Interviewer: The target is the nitrogenase molybdenum-iron protein alpha/beta subunit from Streptosporangium, possibly just one domain of it: MTDIADEIADWLYPTIEREMNGAQVLAKDGDLLRNLGEKTLGPGGGERFIDHISGSSQVKLNIIQRYLATRETVVAFRERIASGEPLSTEDTLAFTRATIRDETLSEVLSYLAAGYYLRPGFREEWRPTPP

The starting design is a 94-residue minibinder: MNYEEIKKEHEKLLERGNPTPEEVMKLFNARLIEVVDYMVSPDSDPDEVFSQIDESLQLVRDLAKVATDEKAEDDLAAGLHIFETIKELAKAAN

Folding the sequences together gives this model.
Amino acid sequence: MTDIADEIADWLYPTIEREMNGAQVLAKDGDLLRNLGEKTLGPGGGERFIDHISGSSQVKLNIIQRYLATRETVVAFRERIASGEPLSTEDTLAFTRATIRDETLSEVLSYLAAGYYLRPGFREEWRPTPP
Amino acid sequence: MNYEEIKKEHEKLLERGNPTPEEVMKLFNARLIEVVDYMVSPDSDPDEVFSQIDESLQLVRDLAKVATDEKAEDDLAAGLHIFETIKELAKAAN
């Protein structure tokens, strides 16, 4: 059974990777962007601006990676419970925390995905539910 | 390419649809040069800087709606990201 957040992660991660890689290539080919950064931010600003172009995409990738790790934890707890394993108090608290984090990150993924609505393969059902 | 040539080429590609990667890159580079040259000029007006960035974002978004070539789509997405990042830089400047 495929979760909407899992669908988003599977599509959005490579989408942002392509965005980041393409933007890095375009940015390296231009003294233009480096000069803009130097003029606007001062000495060293060109390199900082070029680095920021990649870093903004990397932040989004890091968020998706955190979701995937959290989902892996939740799934592992669910499998232990399904096998009949009783959970200790410590494990029950850890499972509860992971579940809450998973729900929060799933909603964050919907907001991230909505910003990519023009990319091929975006699905309207991924849009976040209004608060 | 100058501003008027960019505008005409943009309209041509939107009417025809399905721009090639070469056409996308030519238009993107021409627009980028214009925006950057204005932003670094000593007499640039901040309101006009944001206007030119927003116009460039719209140019890229419009082409993305009619692009079907995978490479062209990737180049447009990268170009959108670059202009969005330039907008953040312009906000931070003051």
């Amino acid at each position: 059974m495929t979760d909407i957040a899992d669908e988003i992660a599977d599509w959005l991660y490579p989408t942002i990777e392509r965005e980041m890689n393409g933007a890095q290539v375009l940015a390296k080919d231009g003294d233009l962007l480096r000069n803009l950064g130097e003029k606007t931010l001062g000495p060293g600003g060109g390199e900082r601006f070029i680095d920021h172009i990649s870093g903004s995409s990397q932040v989004k990738l890091n968020i998706i990676q955190r979701y995937l790790a959290t989902r892996e934890t939740v799934v592992a707890f669910r499998e232990r419970i399904a096998s009949g394993e009783p959970l200790s108090t410590e494990d029950t608290l850890a499972f509860t925390r992971a579940t809450i984090r998973d729900e929060t990150l799933s909603e964050v993924l919907s907001y991230l995905a909505a910003g990519y609505y023009l990319r091929p393969g975006f699905r309207e059902e991924w849009r976040p539910t209004p608060p | 390419m100058n501003y008027e040539e960019i505008k005409k080429e943009h309209e041509k590609l939107l009417e025809r649809g399905n721009p090639t990667p070469e056409e996308v890159m030519k238009l993107f580079n021409a627009r980028l040069i214009e925006v950057v040259d204005y932003m670094v000029s000593p007499d640039s007006d901040p309101d006009e800087v944001f206007s030119q960035i927003d116009e460039s974002l719209q140019l890229v978004r419009d082409l993305a709606k009619v692009a079907t070539d995978e490479k062209a789509e990737d180049d447009l997405a990268a170009g959108l990201h670059i202009f969005e990042t330039i907008k953040e830089l312009a906000k931070a400047a003051n």

Where do they meet?

Designer: Mainly along binder helices 2 and 4, which cover a hydrophobic patch formed by target L26, L32, L33, L36, L41, F49 and I53. Polar and charged target residues border it, including R18, E19, K39, S56, S57 and R119. The structures and binding effects are all computed, presumably sensible estimates but not measurements.

Interviewer: What does D75L do in binder helix 4?

Designer: It gives a large predicted gain. The aspartate only grazes target L26, whereas leucine rests against both V25 and L26, probably a better match than a charge beside those nonpolar side chains. The binder also shifts its pose, rearranging helix 2 contacts and bringing binder N29 onto target L32, so the gain may not be purely local. This variant becomes the parent.

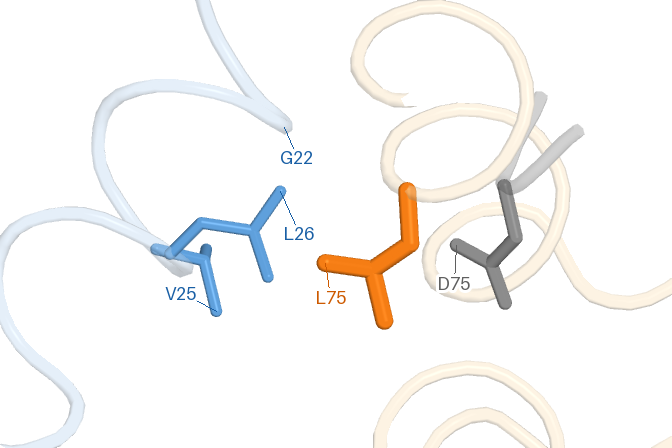
D75L is shown with the old side chain in gray, the new one in orange and target G22, V25 and L26 in blue. Dashes in these pictures mark polar contacts in a single prediction; the text counts only contacts that most of the models share.

Interviewer: And D37P, in helix 2?

Designer: Computed binding goes down. The aspartate forms a salt bridge with target K39, while proline has no lasting contact with the target. Proline also lacks the backbone hydrogen that helices use for hydrogen bonding, so strain may add to the loss. The parent keeps D37.

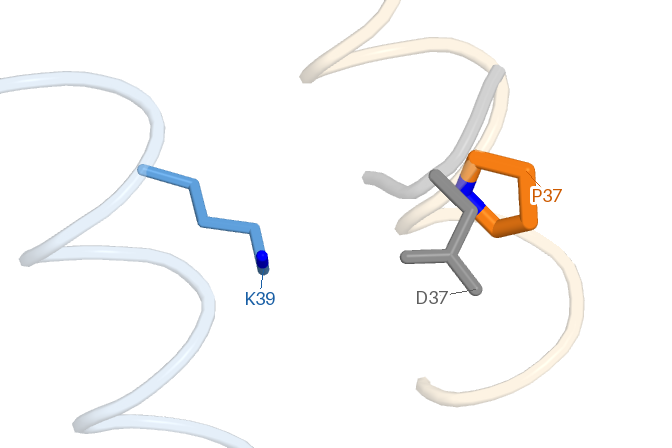
D37P is shown with target K39.

Interviewer: How about L89I, toward the end of helix 4?

Designer: Predicted binding is essentially unchanged. Either side chain lies against target L41 and F49, suggesting that this hydrophobic spot tolerates a different branching pattern. Leucine stays.

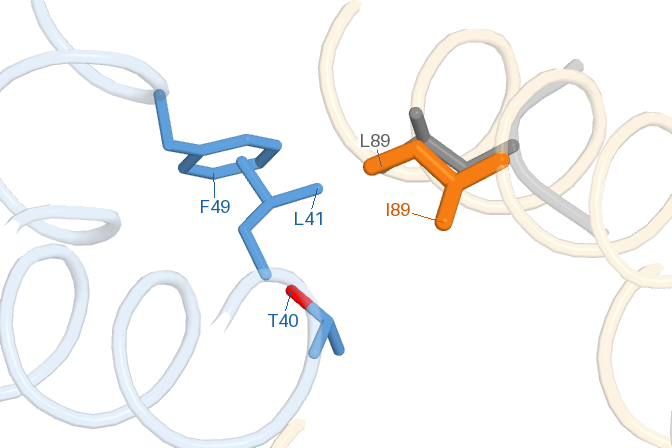
L89I appears beside target T40, L41 and F49.

Interviewer: What happens with D74S, earlier in that helix?

Designer: It is a far poorer predicted binder, and is dropped. Aspartate sits against target R18 and N21, but serine only brushes those residues and G22. Losing both that fit and a negative charge near an arginine is a plausible cause.

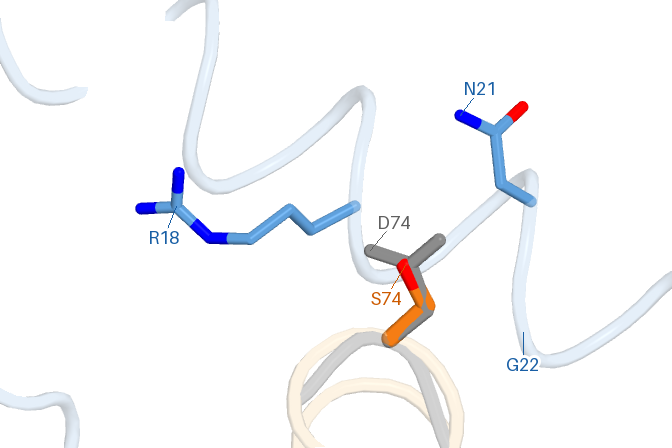
D74S is drawn with target R18, N21 and G22.

Interviewer: What about F50L, in helix 3?

Designer: Computed binding stays about level. Neither residue makes a persistent contact with the target, so trading the ring for a smaller hydrophobic group apparently matters little to the interface. The parent retains F50.

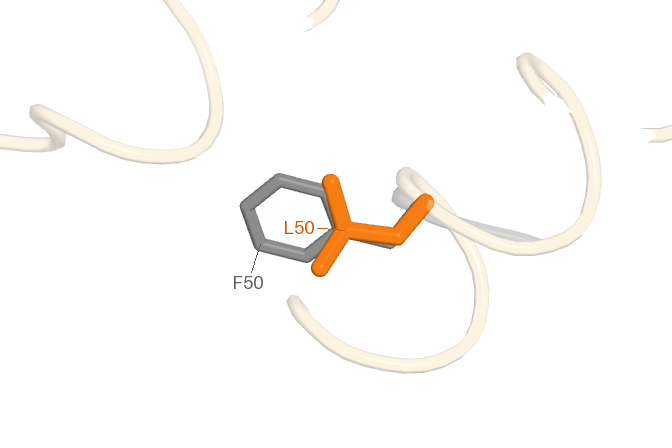
F50L is shown with no target residue near enough to draw.

Interviewer: How does H81L fare, in the middle of helix 4?

Designer: Predicted binding is sharply reduced. Histidine hydrogen-bonds to target S56, S57 and the backbone of I53, while fitting against E19 and I53. Leucine still touches E19 and I53, but its side chain cannot form hydrogen bonds, which likely explains the loss. Histidine stays.

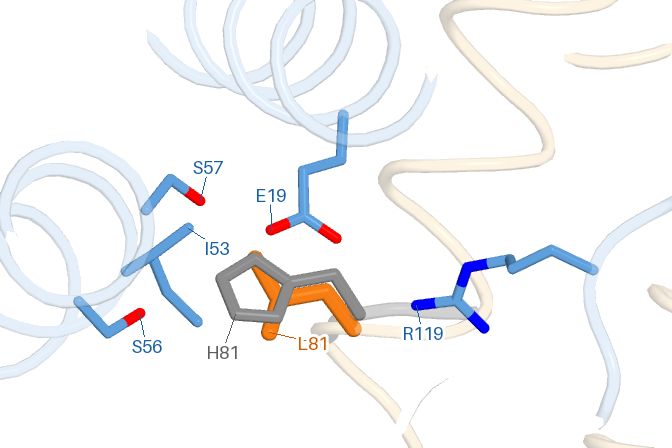
H81L is shown among target E19, I53, S56, S57 and R119.

Interviewer: And A78S, about a turn earlier?

Designer: That is expected to hurt, so it is not kept. Both residues nestle against target E19, G22 and A23. Serine even adds a hydrogen bond to the backbone of target A23, and binder T85 gains contact with target I53, so the contacts alone don't explain it. Perhaps burying a hydroxyl costs more than the bond returns.

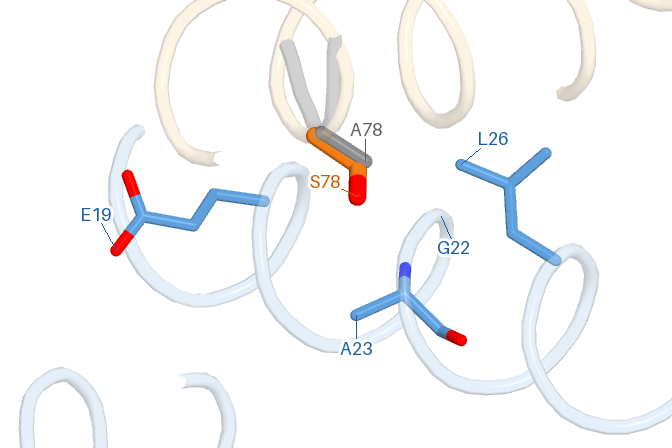
A78S appears with target E19, G22, A23 and L26.

Interviewer: What comes of R61A, in helix 3?

Designer: Computed binding goes up. Alanine touches target L118 just as arginine does, and binder V40 picks up contact with target T40. A long, flexible side chain seems unnecessary here, and removing a positive charge from the neighborhood of target R119 may help. The parent is now R61A/D75L.

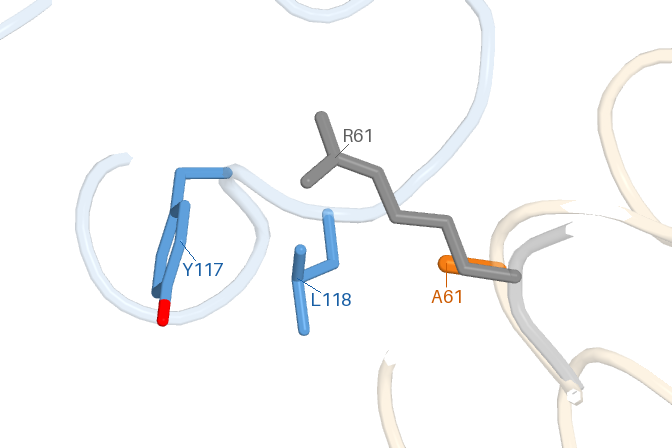
R61A is drawn beside target Y117 and L118.

Interviewer: What does L89I do on this parent?

Designer: Again there is no real predicted change. Isoleucine meets the same target residues as leucine, L41 and F49, and the mutation is left out.

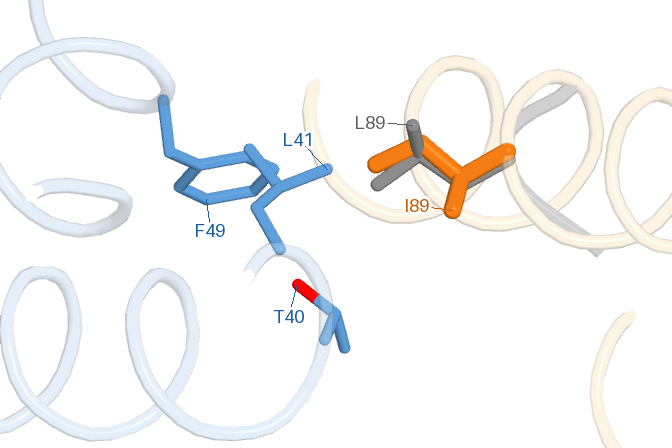
L89I is shown on this parent with target T40, L41 and F49.

Interviewer: How about A64R, in helix 3?

Designer: It brings a large predicted loss. Arginine preserves alanine's contact with target P120, but places a positive charge close to target R18 and R119. Binder L57 also loses target L118, and binder M39 and V40 come away from target T40. Repulsion, perhaps with the added bulk, probably unsettles the wider interface. Alanine remains.

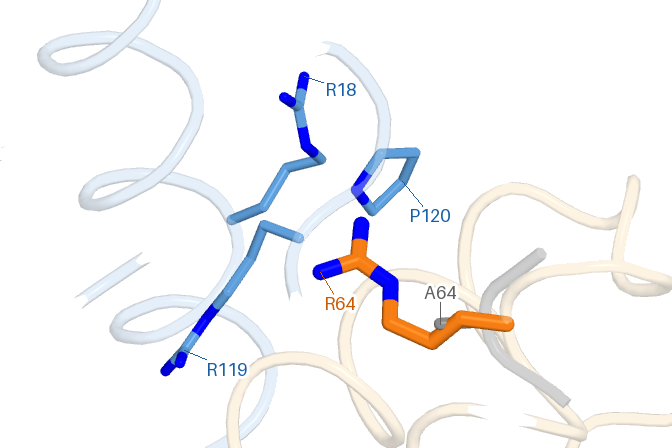
A64R appears with target R18, R119 and P120.

Interviewer: And I86L, in helix 4?

Designer: The predicted effect is neutral. Both isomers offer a similar hydrophobic surface to target F49, and the parent keeps isoleucine.

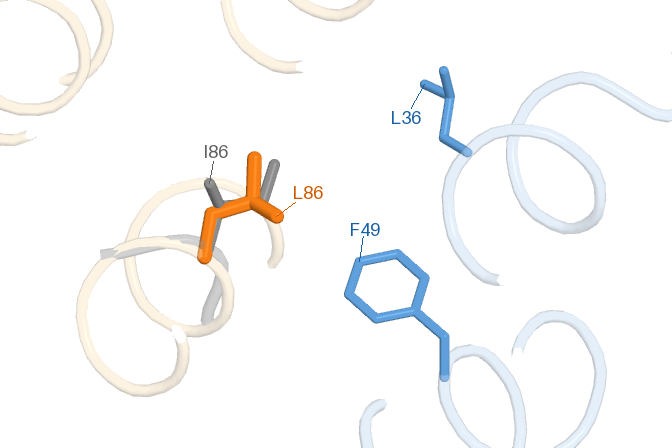
I86L is drawn with target L36 and F49.

Interviewer: What about L80V, in the same helix?

Designer: Computed binding hardly moves. Leucine lies along target R119, while valine touches both L118 and R119, and the backbone of binder A77 gains a hydrogen bond to that arginine. The added contacts bring no evident benefit, so leucine stays.

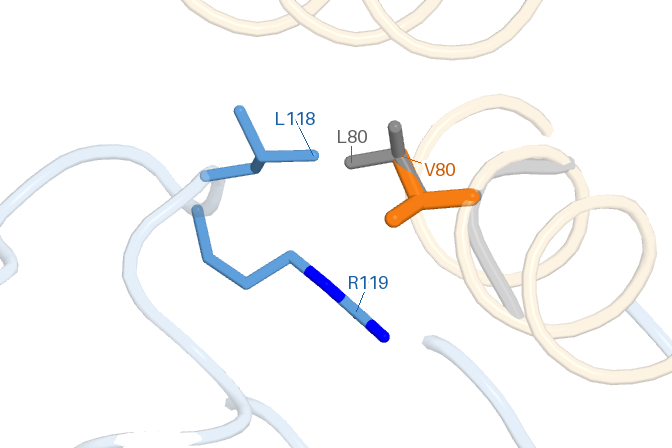
L80V is shown beside target L118 and R119.

Interviewer: What does H81W do?

Designer: It is expected to hurt badly. Tryptophan contacts target E19, F49, H52 and I53 and hydrogen-bonds to E19, but gives up histidine's bonds to target S56, S57 and the I53 backbone. Although binder F28 gains target L32, binder A78 loses target A23, and binder M39 and V40 lose target T40. As with leucine, the missing polar network is the likely cause, perhaps compounded by bulk. The parent keeps H81.

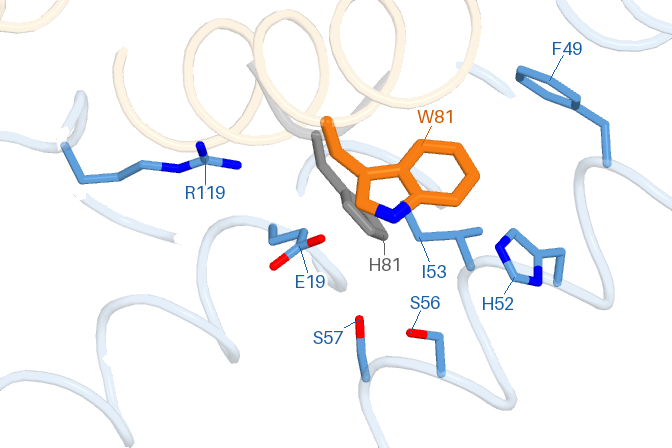
H81W appears among target E19, F49, H52, I53, S56, S57 and R119.

Interviewer: How does E84Q fare, a turn further along?

Designer: Predicted binding is about the same. Glutamate's salt bridge with target R119 gives way to hydrogen bonds with that arginine and the backbone of target G115, which may compensate. Nearby, binder T85 gains target I53 while binder I86 loses target F49. Glutamate is retained.

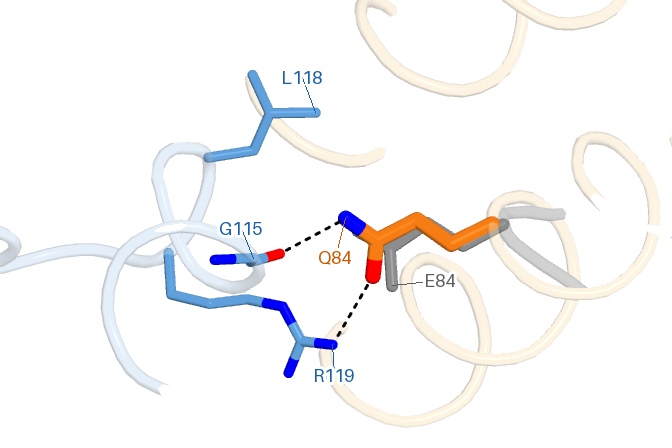
E84Q is drawn with target G115, L118 and R119.

Interviewer: And D74H?

Designer: This variant is a poorer predicted binder and is set aside. Histidine still rests against target R18 and N21, so lost contact is not the explanation. Like serine, it removes the negative charge near R18, which suggests that the charge matters. Keeping the contacts may be why it loses less than serine.

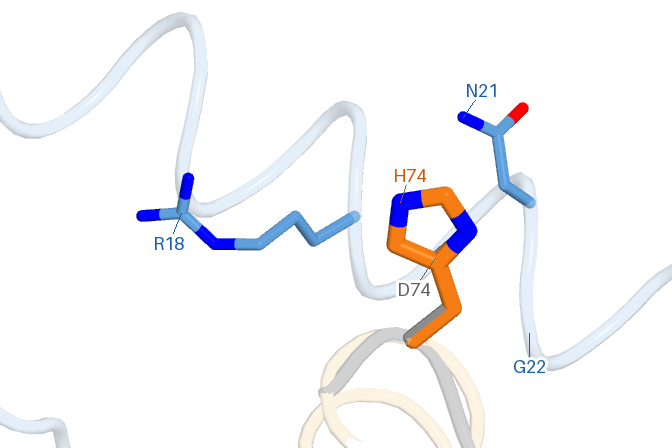
D74H is shown with target R18, N21 and G22.

Interviewer: What happens with G79Y, also in helix 4?

Designer: Predicted binding is improved. Glycine has no stable contact with the target, whereas tyrosine reaches target L26, which binder F28 no longer touches. The ring may cover that leucine more effectively, and replacing glycine may also steady the helix. The parent becomes R61A/D75L/G79Y.

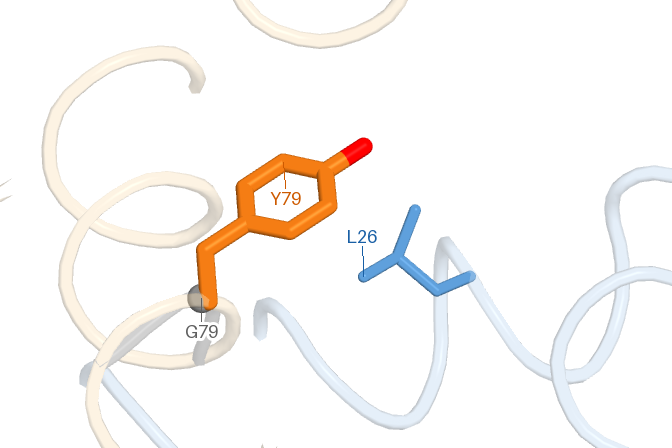
G79Y appears beside target L26.

Interviewer: What about I33E, in helix 2?

Designer: Computed binding is little changed. Glutamate touches target L32 as isoleucine does, although binder V40 loses contact with target K39. Possibly the nonpolar stem of glutamate supplies the contact while its charge stays in water. The mutation is not carried forward.

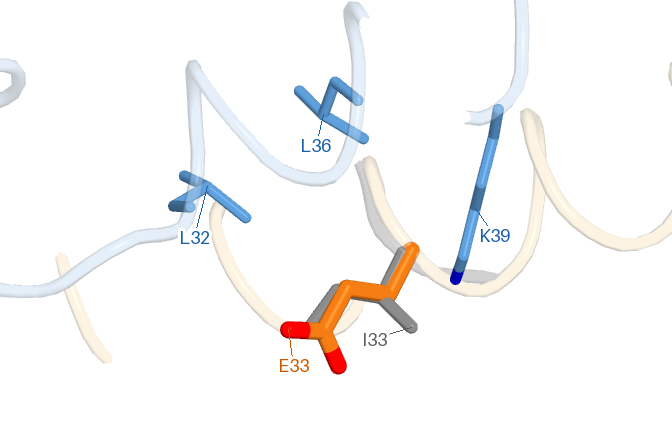
I33E is drawn with target L32, L36 and K39.

Interviewer: Which variant comes out best overall?

Designer: R61A/D75L/G79Y, a far better predicted binder than the start, with a confidently modelled interface. Its sequence is: MNYEEIKKEHEKLLERGNPTPEEVMKLFNARLIEVVDYMVSPDSDPDEVFSQIDESLQLVADLAKVATDEKAEDLLAAYLHIFETIKELAKAAN

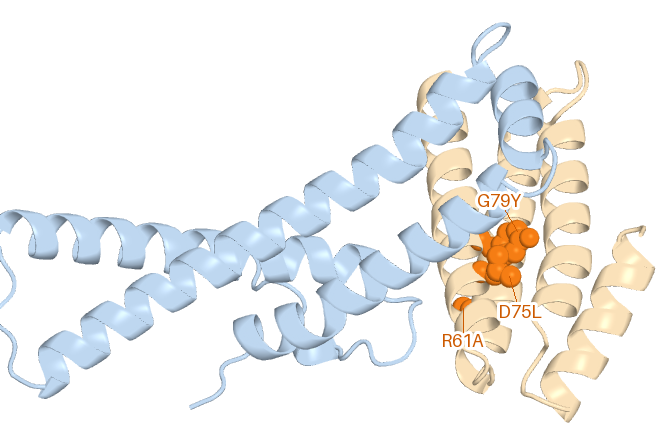
The whole final complex shows the target in pale blue and the binder in pale orange, with the side chains of R61A/D75L/G79Y as orange spheres.

Interviewer: So what does this target want from a binder?

Designer: The predictions favor an interface centered on binder helix 4, combining hydrophobic cover with specific polar partners. Binder L75 and Y79 suit the nonpolar surface around target V25 and L26. Binder position 81 needs histidine's hydrogen bonds to target S56, S57 and the I53 backbone, and position 74 does best with aspartate beside target R18. Alanine is preferred to serine at binder position 78, against target G22 and A23. At binder positions 86 and 89, either leucine or isoleucine serves against target F49.

On the flanks, the predictions favor alanine at binder positions 61 and 64, facing target L118 and P120, and aspartate at binder position 37 to pair with target K39. Binder position 84 can meet target R119 with glutamate or glutamine. They argue against positive charge near target R18 and R119, proline at binder position 37, and giving up the polar interactions of binder H81 for more hydrophobic contact.